Client: My target is an HPt domain-containing protein from Myxococcia, possibly one domain of it, and my binder is a nanobody.

Target sequence: MSLDMAKYRSIFLEEATDHLGEISRALFELEKEMANAEAIDTLFRMAHSIKSMAASLGYDAVADLSHRMEDRMEGIRAGGRVRSQDELALLFRALEALEAMVEAVSNEEDPTPADEALLALLGKETAEAAPSETLSDGSVPDAESQPGPSVPIQPDRVGGEPKKVRR

Starting nanobody: EVQLVESGGGVVQPGRSLRLSCAASGFTIMDYYMHWVRQAPGKGLEWIGNIGYRGFTNYNPSLKSLVTISRDDSTNTLYLQMNSLRAEDTAIYYCARSETPFPKFDYWGKGTLVTVSS

Modelled complex:
Amino acid sequence: MSLDMAKYRSIFLEEATDHLGEISRALFELEKEMANAEAIDTLFRMAHSIKSMAASLGYDAVADLSHRMEDRMEGIRAGGRVRSQDELALLFRALEALEAMVEAVSNEEDPTPADEALLALLGKETAEAAPSETLSDGSVPDAESQPGPSVPIQPDRVGGEPKKVRR
Amino acid sequence: EVQLVESGGGVVQPGRSLRLSCAASGFTIMDYYMHWVRQAPGKGLEWIGNIGYRGFTNYNPSLKSLVTISRDDSTNTLYLQMNSLRAEDTAIYYCARSETPFPKFDYWGKGTLVTVSS
């Protein structure tokens, strides 16, 4: 007995809803303590998971926003803390947008792409740039690895990174 | 090297319960979705369910009341508890790994045979 798209969508909705709840919890913990390492890790892992699921099912709007959140969270994780109240507010905006997109999926509607301004703020503002970017040295921002809104249904043919090295 | 080794299969009487194990090495099971899949003689693969990052489980609706998936992160071991076994549960049982909760796997075990017979 194989799964069909309705079952895949149902699984996505249950998992995405759980992950959004954990993102919310983590953001409230970061409101209390901006250097909360567990909350930062939770945010990163949940954004990554939502991105991977959305990409697998072709929910491009969800995948794009989740990818930008993941990029932002990677910088936060590298610096060990959320760097300002504005950055925290930005993450709350991203959460609200993701929640609206998941609700659209639950209503069998196409999610509306996130506001371009939100995506830009998530993708380009990083805390790791702060210590030395006044110098603008050769520290190149990671070339935007996400190509934008036309993410294929499944960009990685094999989920995960299997270690095929023997021994 | 990623390896998945199932165990706990064998011959069991109808109505009994059985717990299968899947010992994982080369990765941390908490970081992935771990699945159980079975194949009865002459049949295709049937997805049983999974357990994900946070212990959140998803089950094939037709099997949901009969099975429980759990894991022990300290031993890196996945479990499948099966209750009220019937002859139709005779199958090779596999554990498998994926990055999403969907049954699209990058690694499989060799399987363990469960035979339900009086």

Where is the site?

Consultant: It lies mainly on helices between target Y8 and L57, with a loop around target P152 to V158. Numbering runs sequentially along each chain, without an antibody scheme. All structures and binding effects here are computed, not measured, and may be mistaken.

Client: Binder E99, in CDR3, has no steady target contact. Is E to T at position 99 likely to gain or lose affinity?

Consultant: It is predicted to lose affinity, so the starting design remains the current lead. The variant has no reliable pose, and the contacts don't explain the loss.

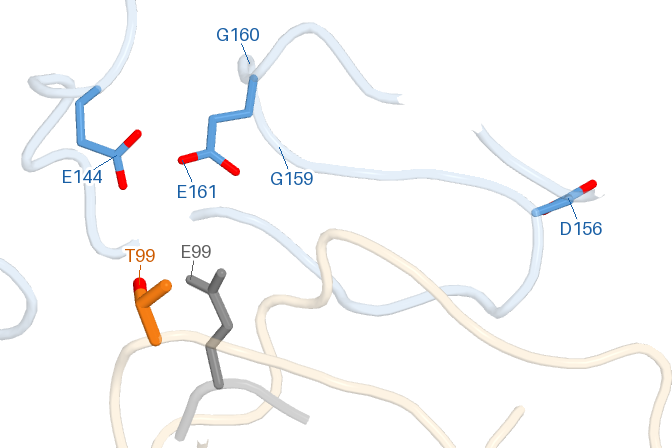
E to T at position 99 near target E144, D156 and E161, with the old side chain gray, the new one orange and target residues blue. These views use one predicted model apiece and draw its polar contacts as dashes; a bond that most other predictions lack is treated as absent in the text.

Client: Binder F102, in CDR3, rests against target Y8, I11, F12, M53, S56 and L57. Should I expect F to P at position 102 to boost binding?

Consultant: No, expect a decline, so F102 stays. No dependable pose emerges. Proline is probably too small to cover this largely hydrophobic patch, and it also constrains the backbone.

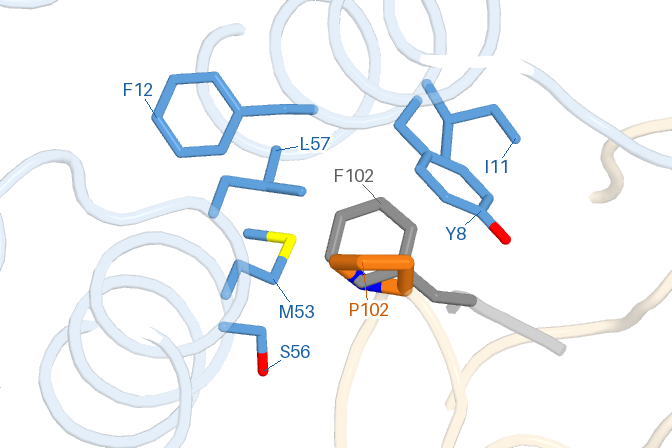
F to P at position 102, overlaid on the lead's pose, with target Y8, F12, M53 and L57.

Client: Its neighbour P101 touches target I11, E15 and M53. How does P to T at position 101 affect the thermodynamic favourability of binding?

Consultant: Predicted favourability goes down, and the lead keeps proline. The variant's placement is uncertain, but proline may supply both a nonpolar surface and a useful bend in CDR3.

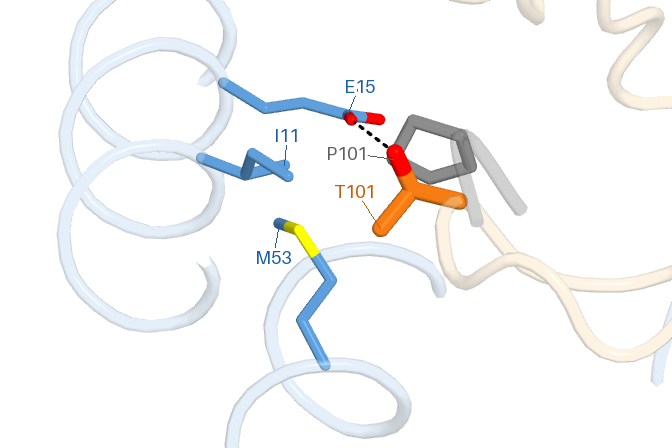
P to T at position 101, with target I11, E15 and M53.

Client: Binder T100 lies against target S52 and M53, and binder P101 against target I11, E15 and M53. Does T to S at position 100, with P to L at position 101, weaken or strengthen binding?

Consultant: It weakens predicted binding, so neither is kept. There is no trustworthy pose, and I can't separate the two effects, though losing proline again is a plausible contributor.

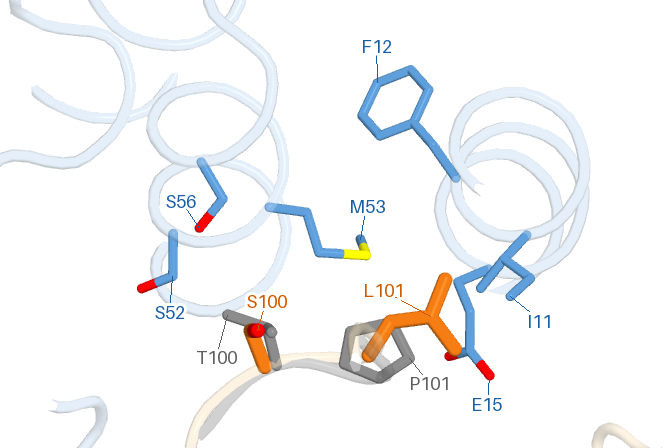
T to S at position 100 and P to L at position 101, overlaid on the lead's pose, with target I11, E15, S52 and M53.

Client: Binder G52, in CDR2, has no steady contact, while K104 in CDR3 hydrogen-bonds to the backbone of target R157. Does G to F at position 52, with K to V at position 104, sacrifice binding strength?

Consultant: Yes, predicted strength is sacrificed, and the lead stands. The variant can't be placed with confidence. Added bulk or the lost hydrogen bond might hurt in this sequence, but neither mutation is isolated.

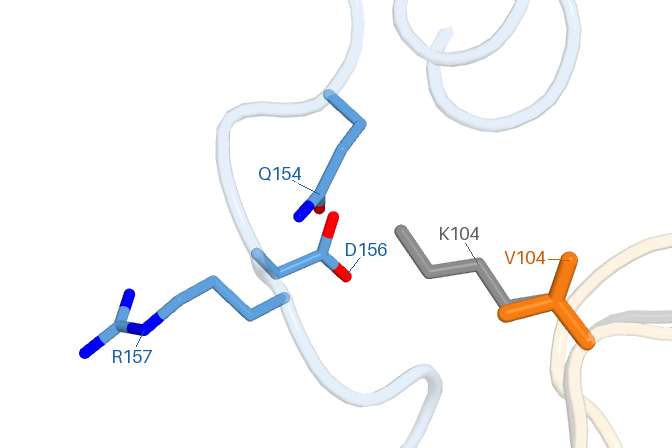
K to V at position 104, overlaid on the lead's pose, with target Q154, D156 and R157.

Client: Binder R97, at the base of CDR3, makes no lasting target contact. How would you classify the effect of R to Y at position 97?

Consultant: Predicted binding is increased, and this variant becomes the current lead. The pose shifts, yet Y97 has no steady contact either. The benefit may be indirect, perhaps through how the loop sits.

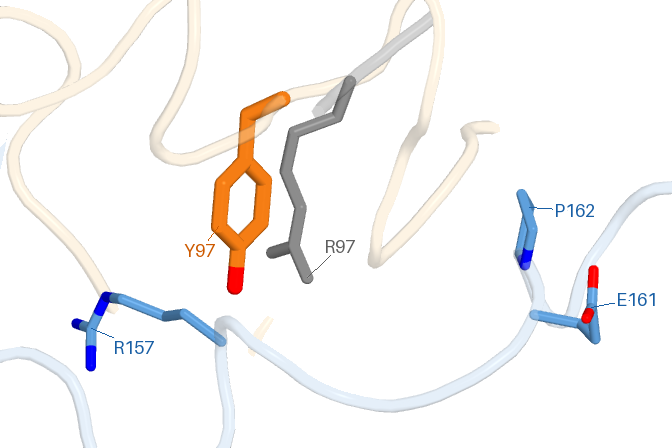
R to Y at position 97, with target R157, E161 and P162.

Client: In this lead, Y53 of CDR2 packs against target M46. Is Y to Q at position 53 likely to gain or lose affinity?

Consultant: A loss is predicted, so tyrosine stays. The new contacts are uncertain, but an aromatic ring probably suits methionine's nonpolar side chain better than a flexible amide does.

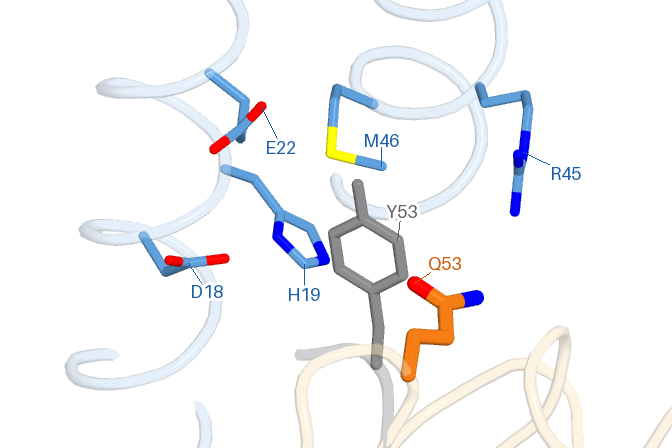
Y to Q at position 53, overlaid on the lead's pose, with target H19, R45 and M46.

Client: Binder F102 now touches target Y8, I11, M53, S56 and L57. Should I expect F to Q at position 102 to boost binding?

Consultant: No, expect a steep decline; the lead is unchanged. No convincing pose forms. Glutamine probably can't replace the ring's packing, and burying its amide without hydrogen-bond partners is costly.

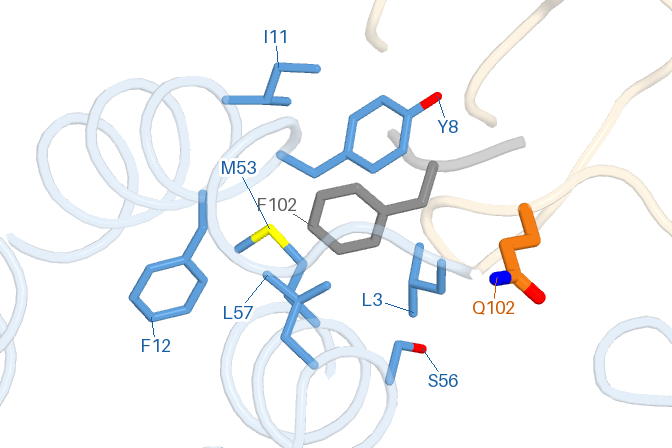
F to Q at position 102, overlaid on the lead's pose, with target Y8, I11, M53 and L57.

Client: Binder F105, in CDR3, has no stable target contact. How does F to G at position 105 affect the favourability of binding?

Consultant: It goes down sharply in the prediction, so F105 is retained. The pose is unresolved, and target contacts offer no explanation. The ring may brace CDR3 from within, whereas glycine would loosen it.

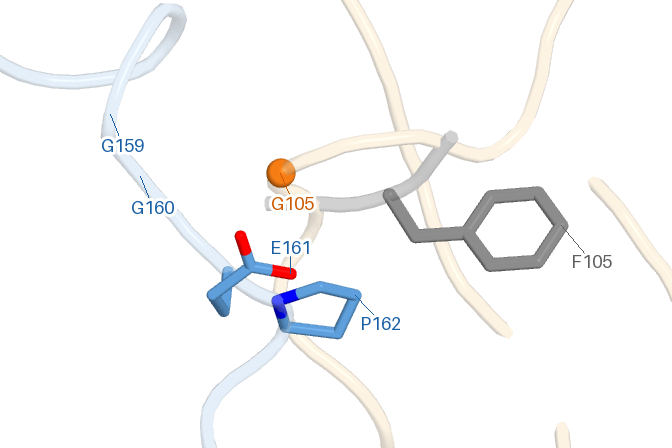
F to G at position 105, overlaid on the lead's pose, with target G159, G160, E161 and P162.

Client: Binder R54, in CDR2, presses against target D18 and E22 and forms salt bridges with both, though it is near the like-charged target R25. Does R to M at position 54 weaken or strengthen binding?

Consultant: It greatly weakens modelled binding, and arginine stays. No reliable arrangement emerges. Neutral methionine can't form salt bridges, which probably outweighs any relief from repulsion.

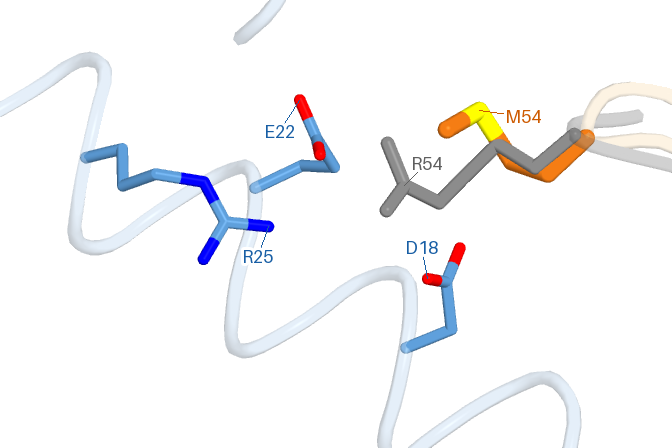
R to M at position 54, overlaid on the lead's pose, with target D18, E22 and R25.

Client: Binder F56, also in CDR2, lies across target E14, E15 and D18. Does F to N at position 56 sacrifice binding strength?

Consultant: No, predicted strength is roughly preserved, though the mutation isn't carried forward. The pose shifts, binder N56 hydrogen-bonds to target E15, and binder V37 gains contact with target M1. These may offset the lost packing, suggesting this acidic patch doesn't require a ring.

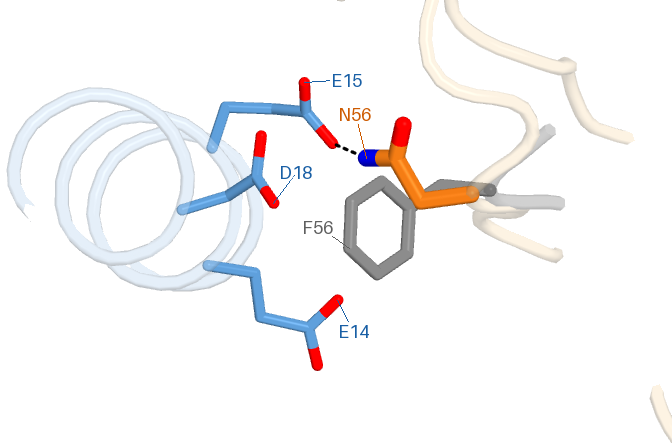
F to N at position 56, with target E14, E15 and D18.

Client: Binder N58, in CDR2, touches target I11 in the current lead. Classify the effect of N to L at position 58.

Consultant: Predicted binding is greatly decreased, so N58 remains. The variant has no settled pose. Leucine would seem to suit isoleucine, so that contact doesn't explain it. Polarity may matter, since N58 hydrogen-bonds to target E15 in the starting design.

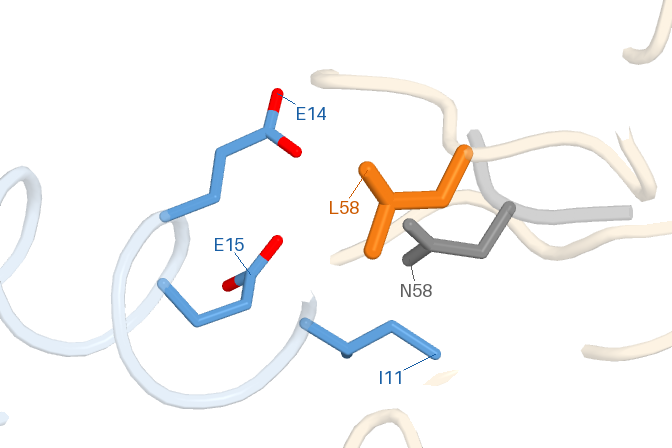
N to L at position 58, with target I11, E14 and E15.

Client: Binder F102 sits among target Y8, I11, M53, S56 and L57, while D106 in CDR3 only grazes target R157 and G160. Is F to K at position 102, with D to E at position 106, likely to gain or lose affinity?

Consultant: It is predicted to lose a great deal, and both are dropped. I have no firm pose to read. A charge in the hydrophobic patch is the likelier cause, although the mutation at 106 may contribute.

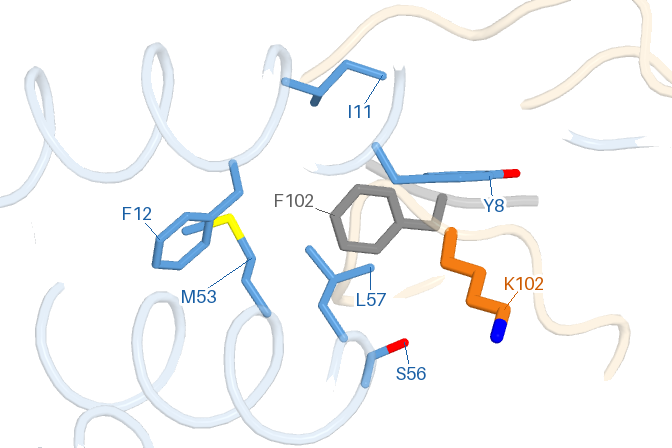
F to K at position 102, with target Y8, I11, M53 and L57.

Client: With binder F102 still on that patch, should I expect F to R at position 102, alone, to boost binding?

Consultant: No, expect a large decline, and phenylalanine stays. The binding geometry is again uncertain. Arginine is large and has a flat end, but it is charged, so size alone apparently can't substitute for a nonpolar ring.

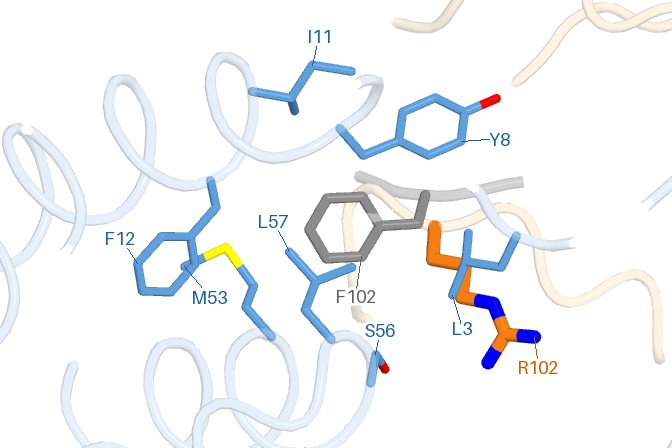
F to R at position 102, overlaid on the lead's pose, with target Y8, I11, M53 and L57.

Client: Binder F56 still covers target E14, E15 and D18. How does F to R at position 56 affect the thermodynamic favourability of binding?

Consultant: Computed favourability goes up, making this the current lead, with Y97 retained. In a shifted pose, binder R56 forms salt bridges with target E14 and E15 and leans on target D18. Arginine probably helps by complementing the acidic surface while keeping some packing.

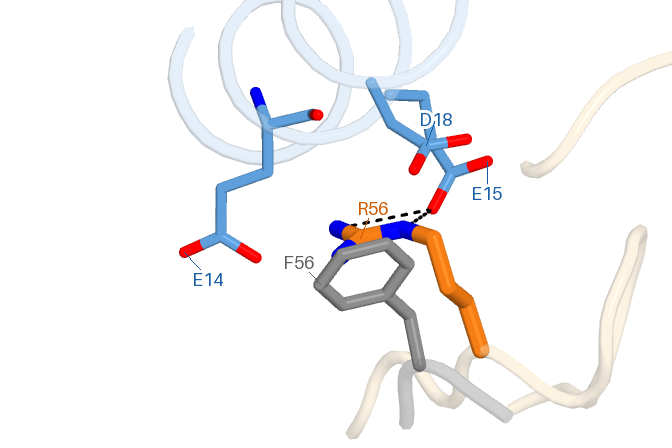
F to R at position 56, with target E14, E15 and D18.

Client: In this lead, neither binder G52 nor K104 has a steady target contact. Does G to F at position 52, with K to V at position 104, weaken or strengthen binding here?

Consultant: It greatly strengthens predicted binding, and both join the current lead. Binder F52 nestles against target H19, M46 and S49, while binder V104 just brushes target Y8. As the pose shifts, binder Y53 trades contact with target H19 for target R45. Binder R54 swaps its salt bridge with target D18 for one with target E38, and gains a hydrogen bond to target T42.

The new ring plausibly fills space that glycine leaves empty, but neither mutation can take sole credit. The same pair lowers predicted binding in the starting design, so its value appears to depend on binder Y97, R56 or both.

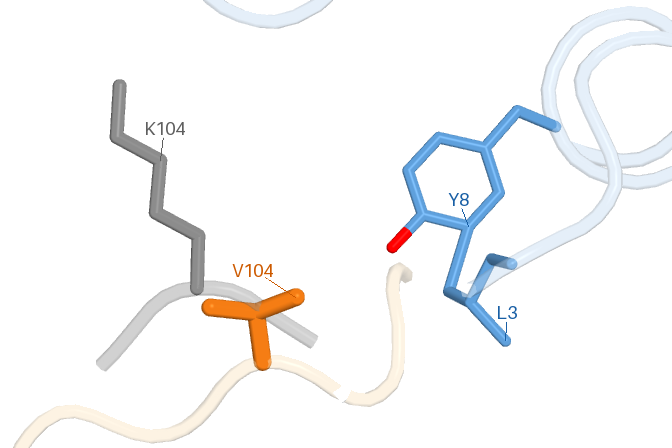
K to V at position 104, with target L3 and Y8.

Client: Binder R56 now packs against target E15 and D18, with salt bridges to both. Does R to A at position 56 sacrifice binding strength?

Consultant: Yes, much of the predicted strength is sacrificed, so R56 stays. The pose moves and A56 has no steady contact. Binder D31 gains packing against target R45, apparently too little to replace arginine's reach and charge.

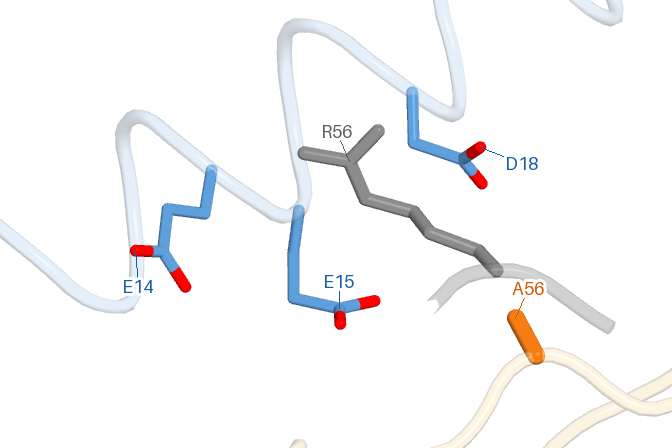
R to A at position 56, with target E14, E15 and D18.

Client: Binder D31, in CDR1, forms a salt bridge with target R45, and binder T100 touches target S52 and M53. Classify the effect of D to R at position 31 together with T to G at position 100.

Consultant: Predicted binding is greatly decreased, and neither is kept. No credible pose emerges. The reversed charge could repel target R45, and glycine could cost packing and loop rigidity, but their shares can't be separated.

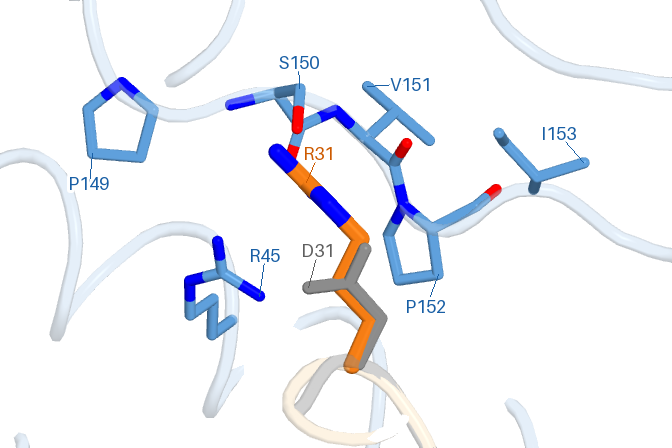
D to R at position 31, overlaid on the lead's pose, with target R45, P152 and I153.

Client: Which design ranks best overall?

Consultant: The one combining G to F at position 52, F to R at position 56, R to Y at position 97 and K to V at position 104. Its predicted binding is far better than the starting design's, and its interface is modelled with confidence.

Final nanobody: EVQLVESGGGVVQPGRSLRLSCAASGFTIMDYYMHWVRQAPGKGLEWIGNIFYRGRTNYNPSLKSLVTISRDDSTNTLYLQMNSLRAEDTAIYYCAYSETPFPVFDYWGKGTLVTVSS

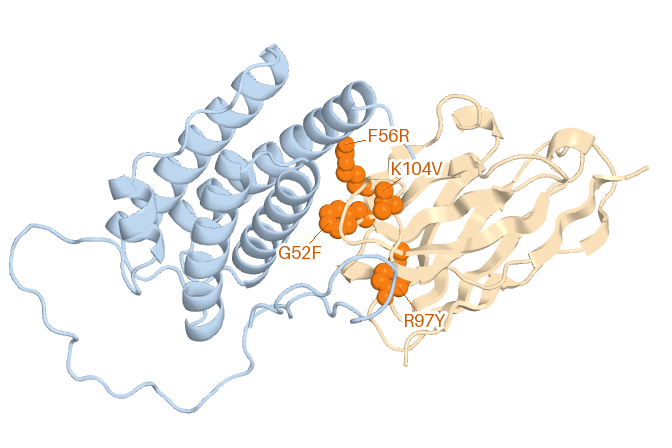
The whole final complex, with the target pale blue, the binder pale orange and side chains that differ from the start as orange spheres.

Client: What does this target want from a binder?

Consultant: The predictions favour hydrophobic packing beside matched charges. In CDR3, they favour phenylalanine at 102 on target Y8, I11, M53 and L57, supported by rigid proline at 101. In CDR2, they favour aromatic rings at 52 and 53 around target M46, though F52 is only seen to help alongside binder V104, R56 and Y97.

For the acidic surface, they favour long, positive side chains: binder R54 for target E22 and E38, and binder R56 for target E15 and D18. Binder Y33 and N58 add hydrogen bonds to target E15, and acidic binder D31 pairs with target R45. In the final model, binder E99 also hydrogen-bonds to target H48 and S52, while binder Y97 rests on target P155.

They disfavour proline, polar or charged residues at binder position 102, removing either CDR2 arginine, and leucine at 58. They also argue for keeping binder F105, which seems to matter even without a steady target contact.